Designing a minibinder against the insecticidal toxin complex protein TccZ

The target is TccZ from an unclassified Brenneria, possibly a single domain of it: MKILSTIVISLISFSSISHAAVNGLAMTTKNDKIILSLDCINAVNKIEPEPGVLDSVHFMLDKPCSEQLSAFTVKNVGSTMTIEYKEARVWSGLIVSKLSSNFSISSSSANQMILRQLLTDAEKK

The starting binder has 66 residues: SKYKEVFKMLDKAVEEVKKAAGGRKLSSEEIVERAMKLAYEQGAVFTEEAADEIFEEYLRKYEENN

Structure prediction before any mutation:
């Protein structure tokens, strides 16, 4: 009991701050922020394009995540959004429309190292 | 229009598409299609439905002015 409590406290103490930022996708505009838990991100897939179509990363969200994203994007259309994973920028760009359960971003403008980590982590859940 | 910010991106993207074409004749539809792909690459996120609306509205605007 005491050994388990000590281990948990130590891990939580160092990981609490990082886990809040690491356990999901942080989406930030100038005045607003949400975090989508990996638990409600159904899939993250890299989509190979047809000839002349650019590389994309496609997100499929479960209802809790899609509702958060929809409320956030409706409120923030016209603003620049930054997506972070594990405190590293994945992608940044203009919110053009309300998003919901399915959306894609350009993989060519994304941070490839963090994107690969995200793809791996989303697959394991 | 709710697409003002993306239309500003598309205006700039059209200039880049025309420059890259190097004098080749492209249809208005092809110019706008390439401009939308460039805007997407430069960091825009939207649904497929919004993309269709943007394409139709911007193409009409483009053809009226060119």
């Amino acid at each position: 009991m005491k050994i388990l409590s000590t281990i948990v406290i130590s891990l939580i103490s160092f990981s609490s701050i990082s886990h809040a930022a690491v356990n999901g996708l942080a989406m930030t505009t100038k005045n607003d922020k949400i975090i989508l838990s990996l638990d409600c991100i159904n899939a993250v897939n890299k989509i190979e394009p047809e000839p002349g179509v650019l590389d994309s990363v496609h997100f499929m969200l479960d209802k809790p995540c899609s509702e958060q994203l929809s409320a956030f994007t409706v409120k923030n259309v016209g603003s620049t959004m930054t997506i972070e994973y594990k405190e590293a920028r994945v992608w940044s760009g203009l919110i053009v429309s309300k998003l919901s359960s399915n959306f894609s971003i350009s993989s060519s403008s994304a941070n490839q190292m963090i994107l690969r980590q995200l793809l791996t982590d989303a697959e394991k859940k | 229009s709710k697409y003002k910010e993306v239309f500003k991106m598309l205006d700039k993207a059209v200039e880049e598409v025309k420059k890259a074409a190097g004098g080749r004749k492209l249809s208005s539809e092809e110019i706008v299609e390439r401009a939308m792909k460039l805007a997407y690459e430069q960091g825009a996120v939207f649904t497929e439905e919004a993309a269709d609306e943007i394409f139709e509205e911007y193409l009409r605007k483009y053809e009226e002015n060119n």

The site on the target includes strand residues Trp91 to Ile95 and Phe103 to Ser106, along with the loop residues Leu54, Val77 and Val96 to Leu99. The binder meets it with its opening residues, two helices and the loop following the second helix. Nothing here was tested at the bench: a model supplies every structure and every effect on binding. Each variant is made from, and compared with, the best design so far.

1. What happens with V45I and F46S together? In the binder's loop, Val45 rests against target Trp91 and Leu99 and makes backbone hydrogen bonds with Leu94 and Val96, while Phe46 covers target Val96. The pair is predicted to be very damaging, and the model cannot place the binder reliably. Crowding at 45 or lost nonpolar cover at 46 could be responsible.

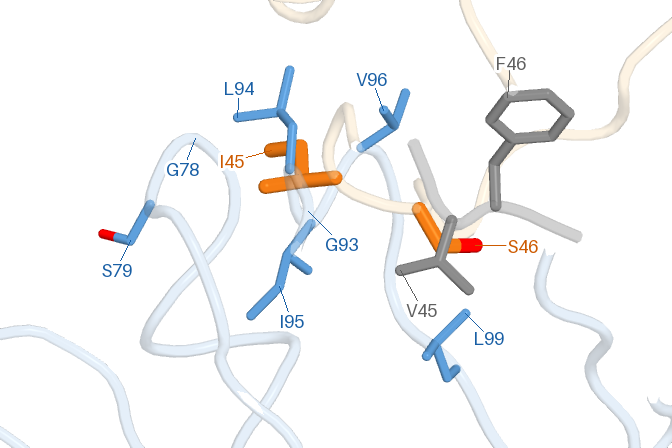
V45I and F46S laid onto the earlier design's pose near target Leu94, Val96 and Leu99, with old side chains gray, new ones orange and target residues blue. Dashes in these pictures mark polar contacts in a single prediction; the text follows the consensus of the predictions, so the two can differ.

2. How does T47S fare, where the backbone of loop residue Thr47 hydrogen-bonds to target Ser97? It is computed to be strongly favorable and is carried forward. Ser47 makes the same bond, so contacts do not explain the gain. Perhaps shedding a methyl while keeping the hydroxyl lets the loop settle.

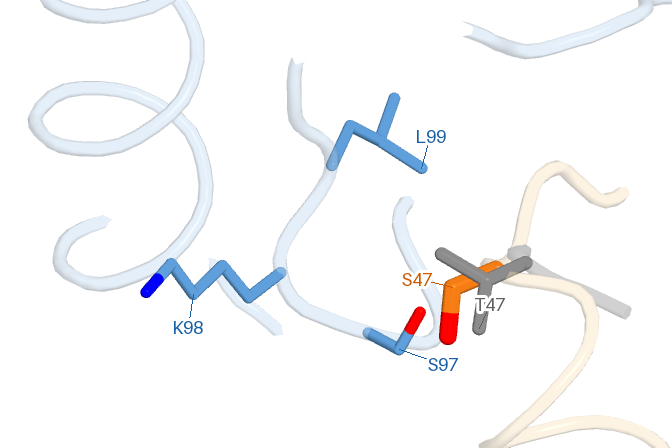
T47S beside target Ser97, Lys98 and Leu99.

3. What do K2Y and E41S do? Lys2, near the binder's start, grazes target Val77, and Glu41, in the second helix, skims target Leu54, Ser106, Ser108 and Ser109. This variant is much less likely to bind, by the model. Tyr2 also brushes Val96, Ser41 no longer reaches Leu54, and the binder's Ile54 meets target Val96. These modest shifts leave the cause unclear.

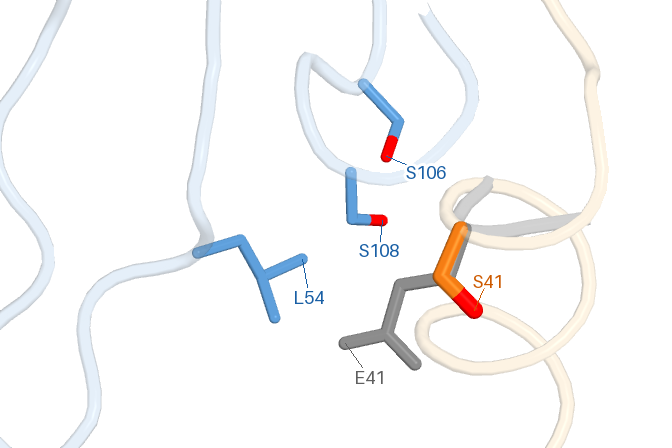
E41S near target Leu54, Ser106 and Ser108.

4. What about V45T, which puts a hydroxyl in place of one methyl on the side chain facing target Trp91 and Leu99? The prediction is strongly unfavorable. Thr45 keeps Trp91 and the backbone bonds and adds a hydrogen bond to the target's Ser104 backbone, but loses Leu99. Binder Glu41 gains target Leu54, while binder Glu5 leaves target Gly78. Here the new bond apparently fails to repay the lost packing.

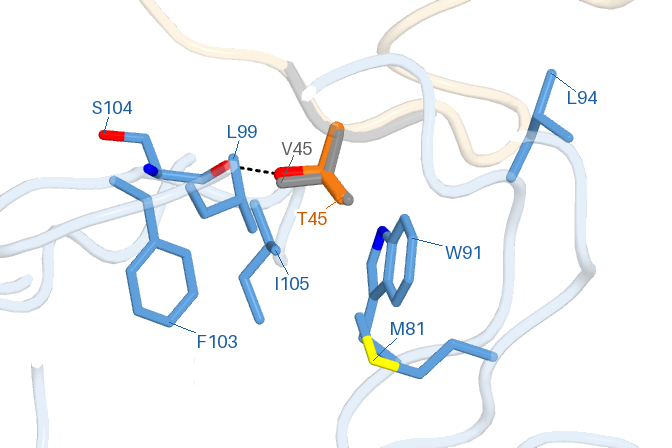
V45T among target Trp91, Leu99 and Ser104.

5. How do V6T and V45L compare? Val6, in the first helix, lies on target Val96, and Val45 on Trp91 and Leu99. They are predicted to be highly damaging. Both new residues keep their partners, but binder Glu5 loses target Gly78 and binder Lys37 loses target Leu54. A polar group beside Val96, or the longer leucine, may disturb the fit.

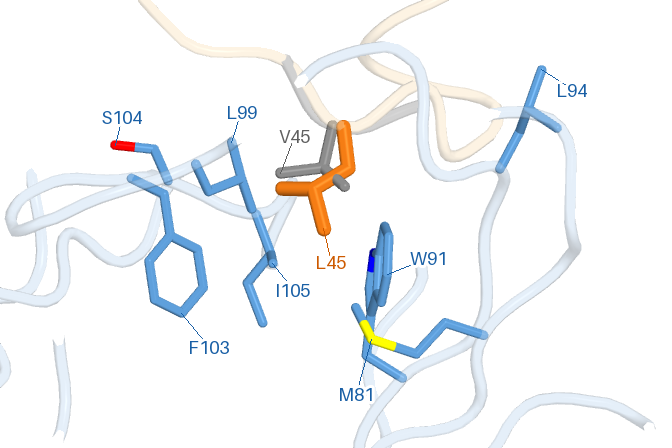
V45L among target Trp91, Leu94 and Leu99.

6. What follows from G43P with S47T? The backbones of these loop residues bond to target Leu94 and Ser97, respectively. Binding becomes far less likely, by the model, with no dependable placement. Proline lacks an amide hydrogen and restricts the backbone, which may spoil the pairing, but restoring Thr47 also undoes an earlier gain.

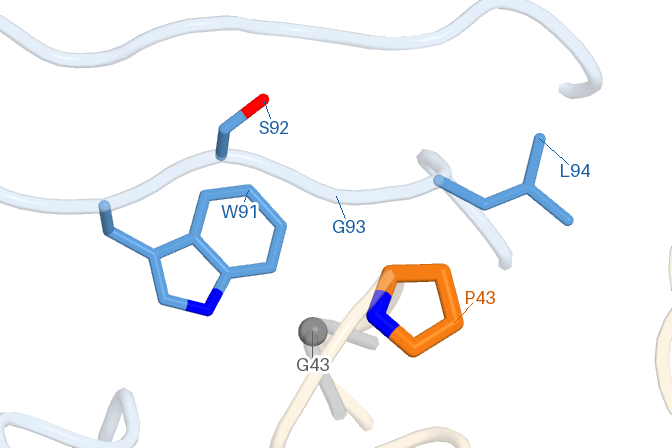
G43P beside target Trp91, Gly93 and Leu94.

7. Ser47 bonds to target Ser97 through its backbone, so what does S47A do? It is computed to be very unfavorable, and the binding arrangement becomes uncertain. Alanine differs only in lacking the hydroxyl, which suggests that this group helps shape the loop.

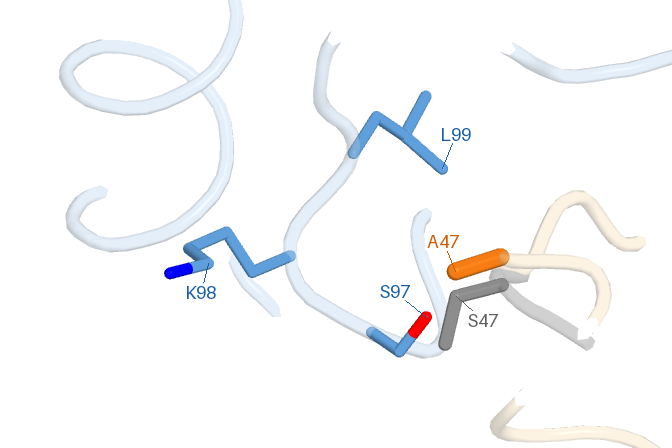
S47A beside target Ser97, Lys98 and Leu99.

8. What if K37E accompanies V45T? Lys37, in the second helix, leans on target Leu54, and Val45 on Trp91 and Leu99. The pair is predicted to be damaging. Glu37 still touches Leu54, and Thr45 again trades Leu99 for the Ser104 bond. The loss is milder than with V45T alone, so the charge reversal may compensate, although contacts do not show how.

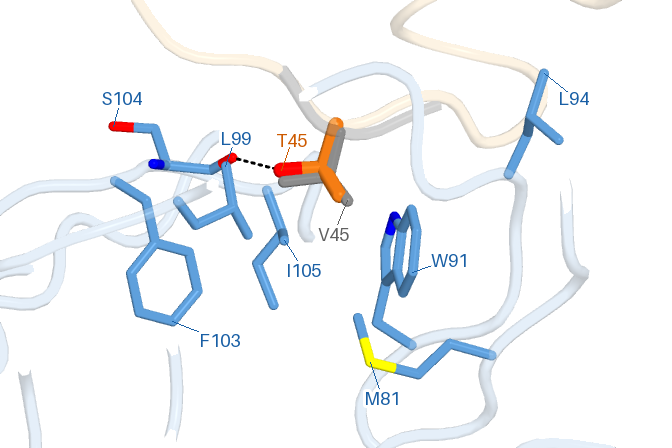
V45T, made alongside K37E, near target Trp91, Leu99 and Ser104.

9. Where does E41I lead, given that Glu41 only brushes target Leu54 and nearby serines? It is computed to be unfavorable. Ile41 does pack against Leu54, but a branched nonpolar side chain may suit this serine-rich edge, and the helix, less well than glutamate.

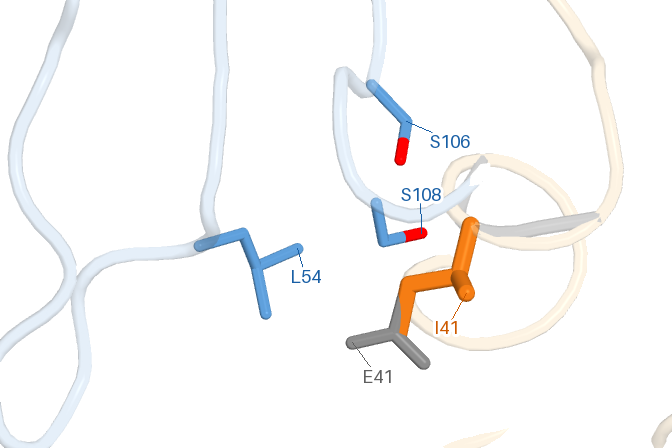
E41I near target Leu54, Ser106 and Ser108.

10. What is the effect of G43H, at the glycine whose backbone pairs with target Leu94? The variant is far less likely to bind, by the model, which finds no trustworthy arrangement. The imidazole ring may lack room, or the loop may need backbone angles that favor glycine.

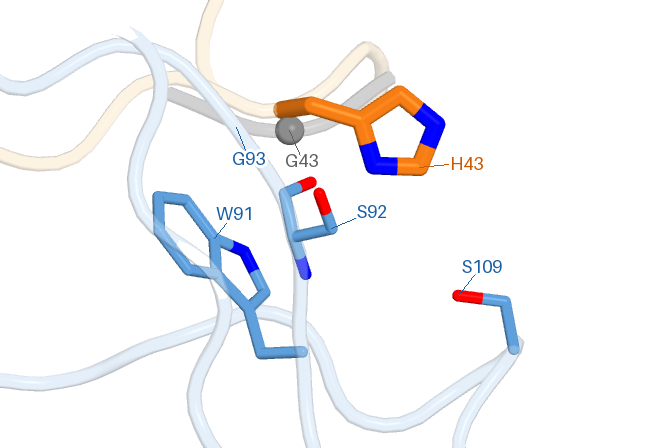
G43H near target Trp91, Ser92 and Gly93.

11. How does Y3K play out, replacing an aromatic ring that lies on target Val96 near the binder's start? It is predicted to be very damaging. Lys3 makes no lasting contact, and binder Glu5 loses target Leu94, though binder Lys2 settles on target Val77. A flexible, charged chain probably covers Val96 poorly.

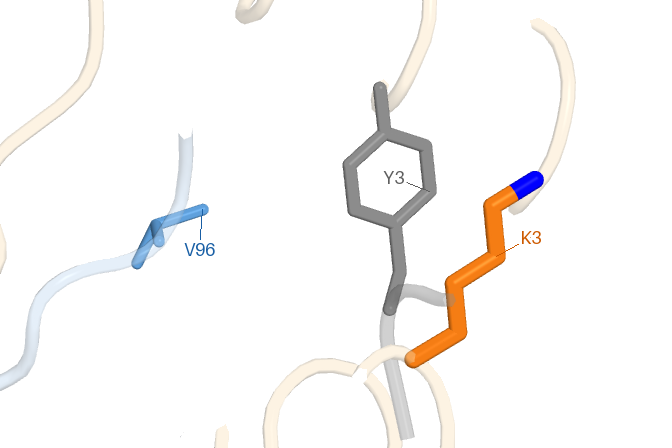
Y3K beside target Val96.

12. And Y40E with S47N? Tyr40, in the second helix, spans target Leu54 and Ser104 to Ser106 and hydrogen-bonds to Ser56 and the Ile105 backbone, while Ser47 bonds to target Ser97. The computed effect is severely unfavorable, leaving no reliable placement. Glutamate probably cannot replace so broad a contact, but Asn47 may also contribute.

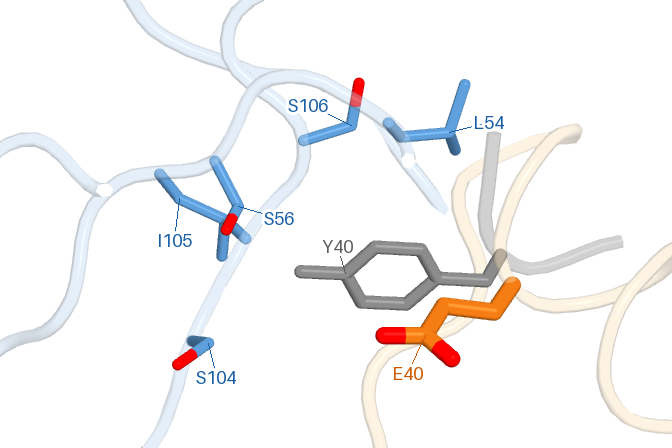
Y40E near target Leu54, Ser56 and Ser104 to Ser106.

13. What comes of G43I, a branched side chain at the backbone link to target Leu94? This is predicted to be highly damaging, and the binder's position is unresolved. Together with histidine and proline, it suggests that this spot needs glycine's smallness or flexibility.

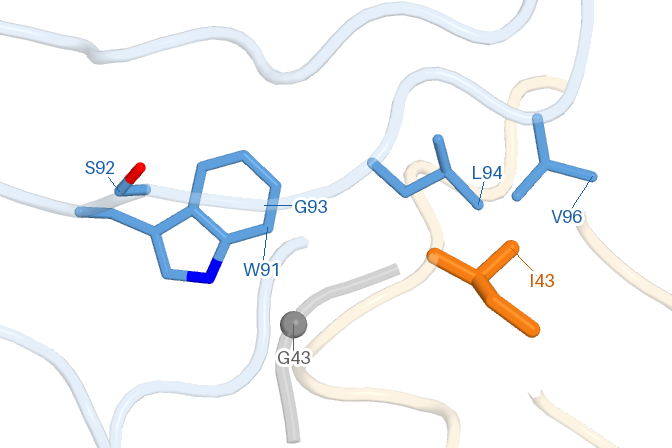
G43I laid onto the earlier design's pose near target Trp91, Gly93 and Leu94.

14. What do K2S and E5N bring? Lys2 grazes target Val77, and Glu5, in the first helix, lies against target Gly78 and Leu94. By the model, the variant is much less likely to bind. Ser2 has no steady partner, Asn5 keeps only Gly78, and binder Tyr40 touches target Ser56 without its hydrogen bond. The shorter side chains may loosen this end of the interface.

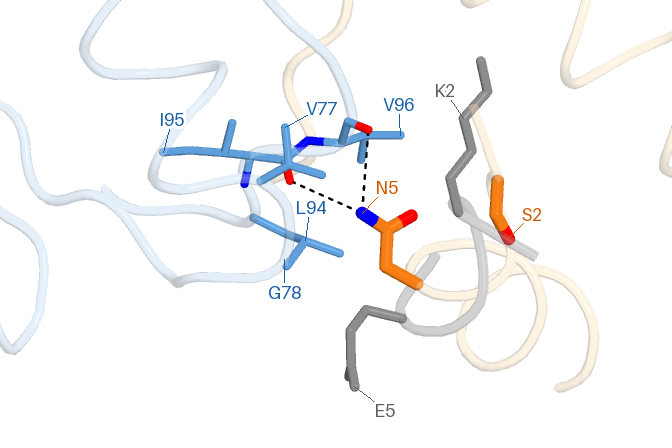
E5N and K2S near target Val77, Gly78 and Leu94.

15. And E5N alone, at that contact with target Gly78 and Leu94? It is predicted to be tolerated, with essentially no change, and is not carried forward. Asn5 gives up Leu94 but bonds to the target's Ile95 backbone, plausibly an even trade. That points to K2S, alone or in combination, for the previous loss.

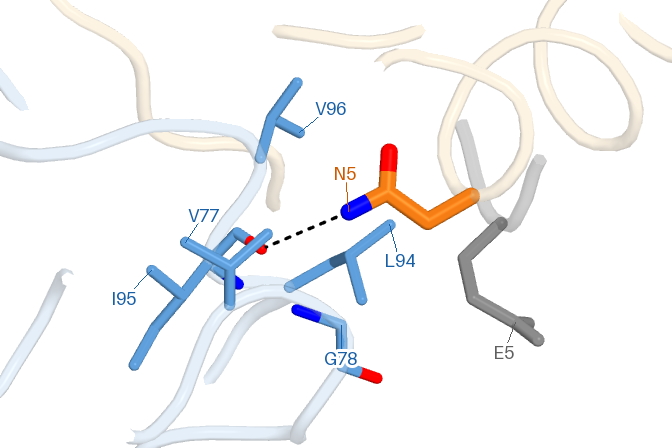
E5N near target Gly78, Leu94 and Ile95.

16. How do A44Y and A50Q turn out? Loop residue Ala44 lightly touches target Trp91, Leu94 and Val96, and Ala50, in the third helix, just reaches target Ser97. They are computed to be strongly unfavorable, with no credible docking. Either larger side chain could crowd the loop's approach to the target.

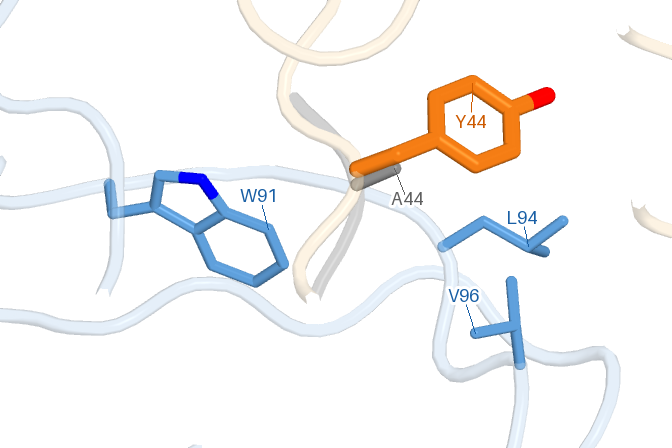
A44Y near target Trp91, Leu94 and Val96.

17. What of K37R with V45F, where Lys37 meets target Leu54 and Val45 meets Trp91 and Leu99? The predicted damage is large, and the model cannot settle on a placement. Arginine keeps the charge, so an oversized Phe45 is the likelier cause, though neither is tried alone.

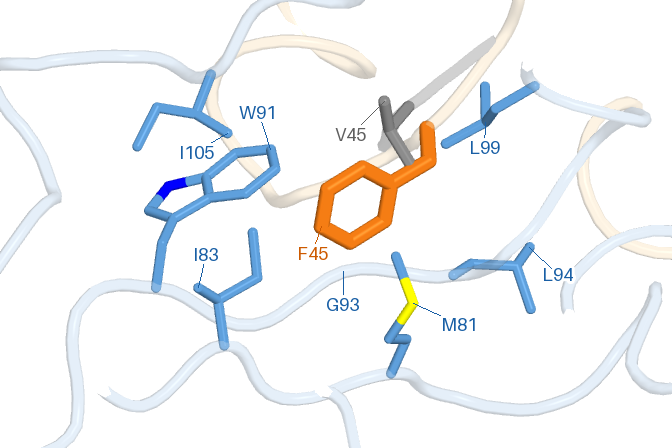
V45F among target Trp91, Leu94 and Leu99.

18. What results from F46L and S47T, at the loop residues covering target Val96 and bonding to Ser97? The variant is far less likely to bind, by the model, and its orientation is uncertain. Leucine may cover Val96 less well than a ring, but the return to Thr47 clouds that reading.

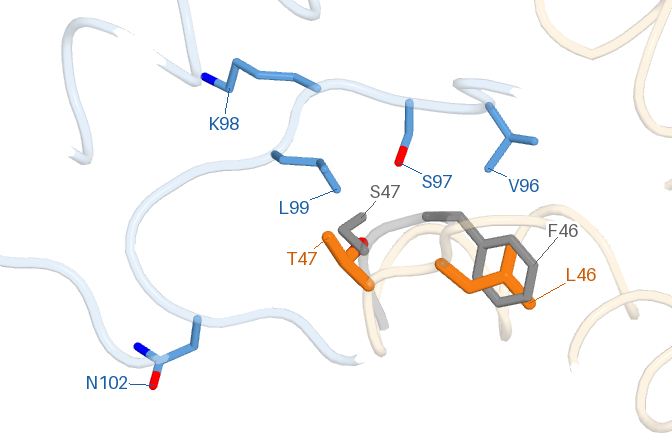
F46L and S47T near target Val96, Ser97 and Leu99.

19. What happens when V6F joins V45T? Val6 touches target Val96, and Val45 sits against Trp91 and Leu99. The pair is predicted to be advantageous, and both substitutions are kept. Phe6 reaches Leu94 as well as Val96, and Thr45 again exchanges Leu99 for the Ser104 backbone bond. Binder Glu41 gains target Leu54, and binder Glu5 loses target Gly78. Since V45T alone is unfavorable, Phe6 evidently makes the difference, probably through broader nonpolar cover. Whether Thr45 helps beside it is unknown, because V6F is never tried alone.

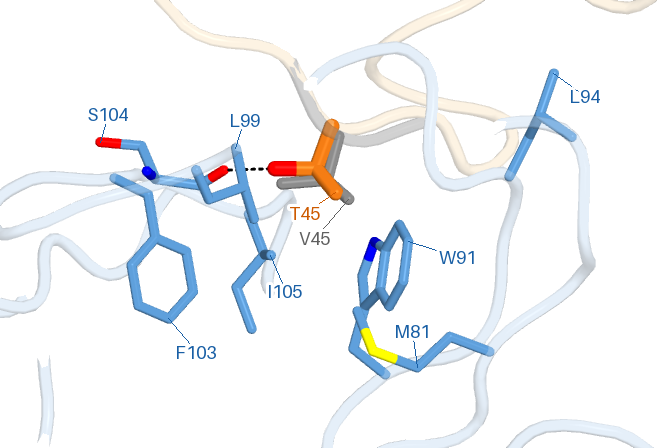
V45T, made alongside V6F, near target Trp91, Leu99 and Ser104.

The best design overall carries V6F, V45T and T47S. It has a confidently modelled interface and is predicted to be far more likely to bind than the start: SKYKEFFKMLDKAVEEVKKAAGGRKLSSEEIVERAMKLAYEQGATFSEEAADEIFEEYLRKYEENN

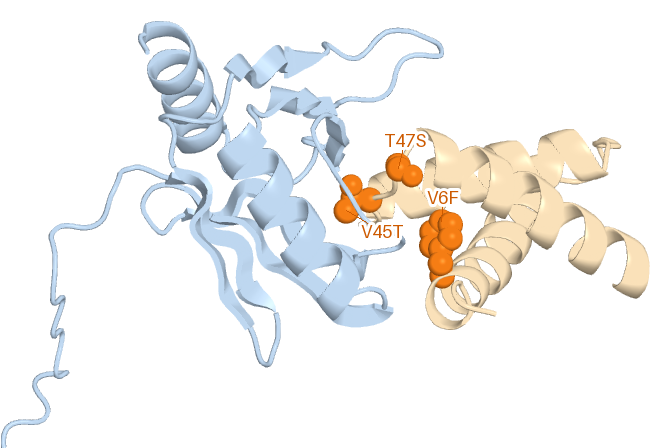
The final complex, with the target pale blue, the binder pale orange and side chains that differ from the start as orange spheres.

What does this target want from a binder? The predictions favor a loop that pairs its backbone with target Leu94, Val96 and Ser97, using glycine at binder position 43, a compact branched residue at 45 and serine at 47. They favor nonpolar cover over target Leu94 and Val96, supplied by the binder's Tyr3, Phe6, Met9 and Phe46. The binder's Tyr40 provides packing and hydrogen bonds around target Ser56 and Ser104 to Ser106, while its Lys37 and Glu41 flank target Leu54. Position 5 accepts glutamate or asparagine.

The predictions argue against replacing Gly43, removing the hydroxyl at 47, putting lysine at 3 or isoleucine at 41, and using Thr45 without Phe6. On the weaker evidence of paired substitutions, they also discourage bulk at 44 and 45 and replacing Lys2, Tyr40 or Phe46.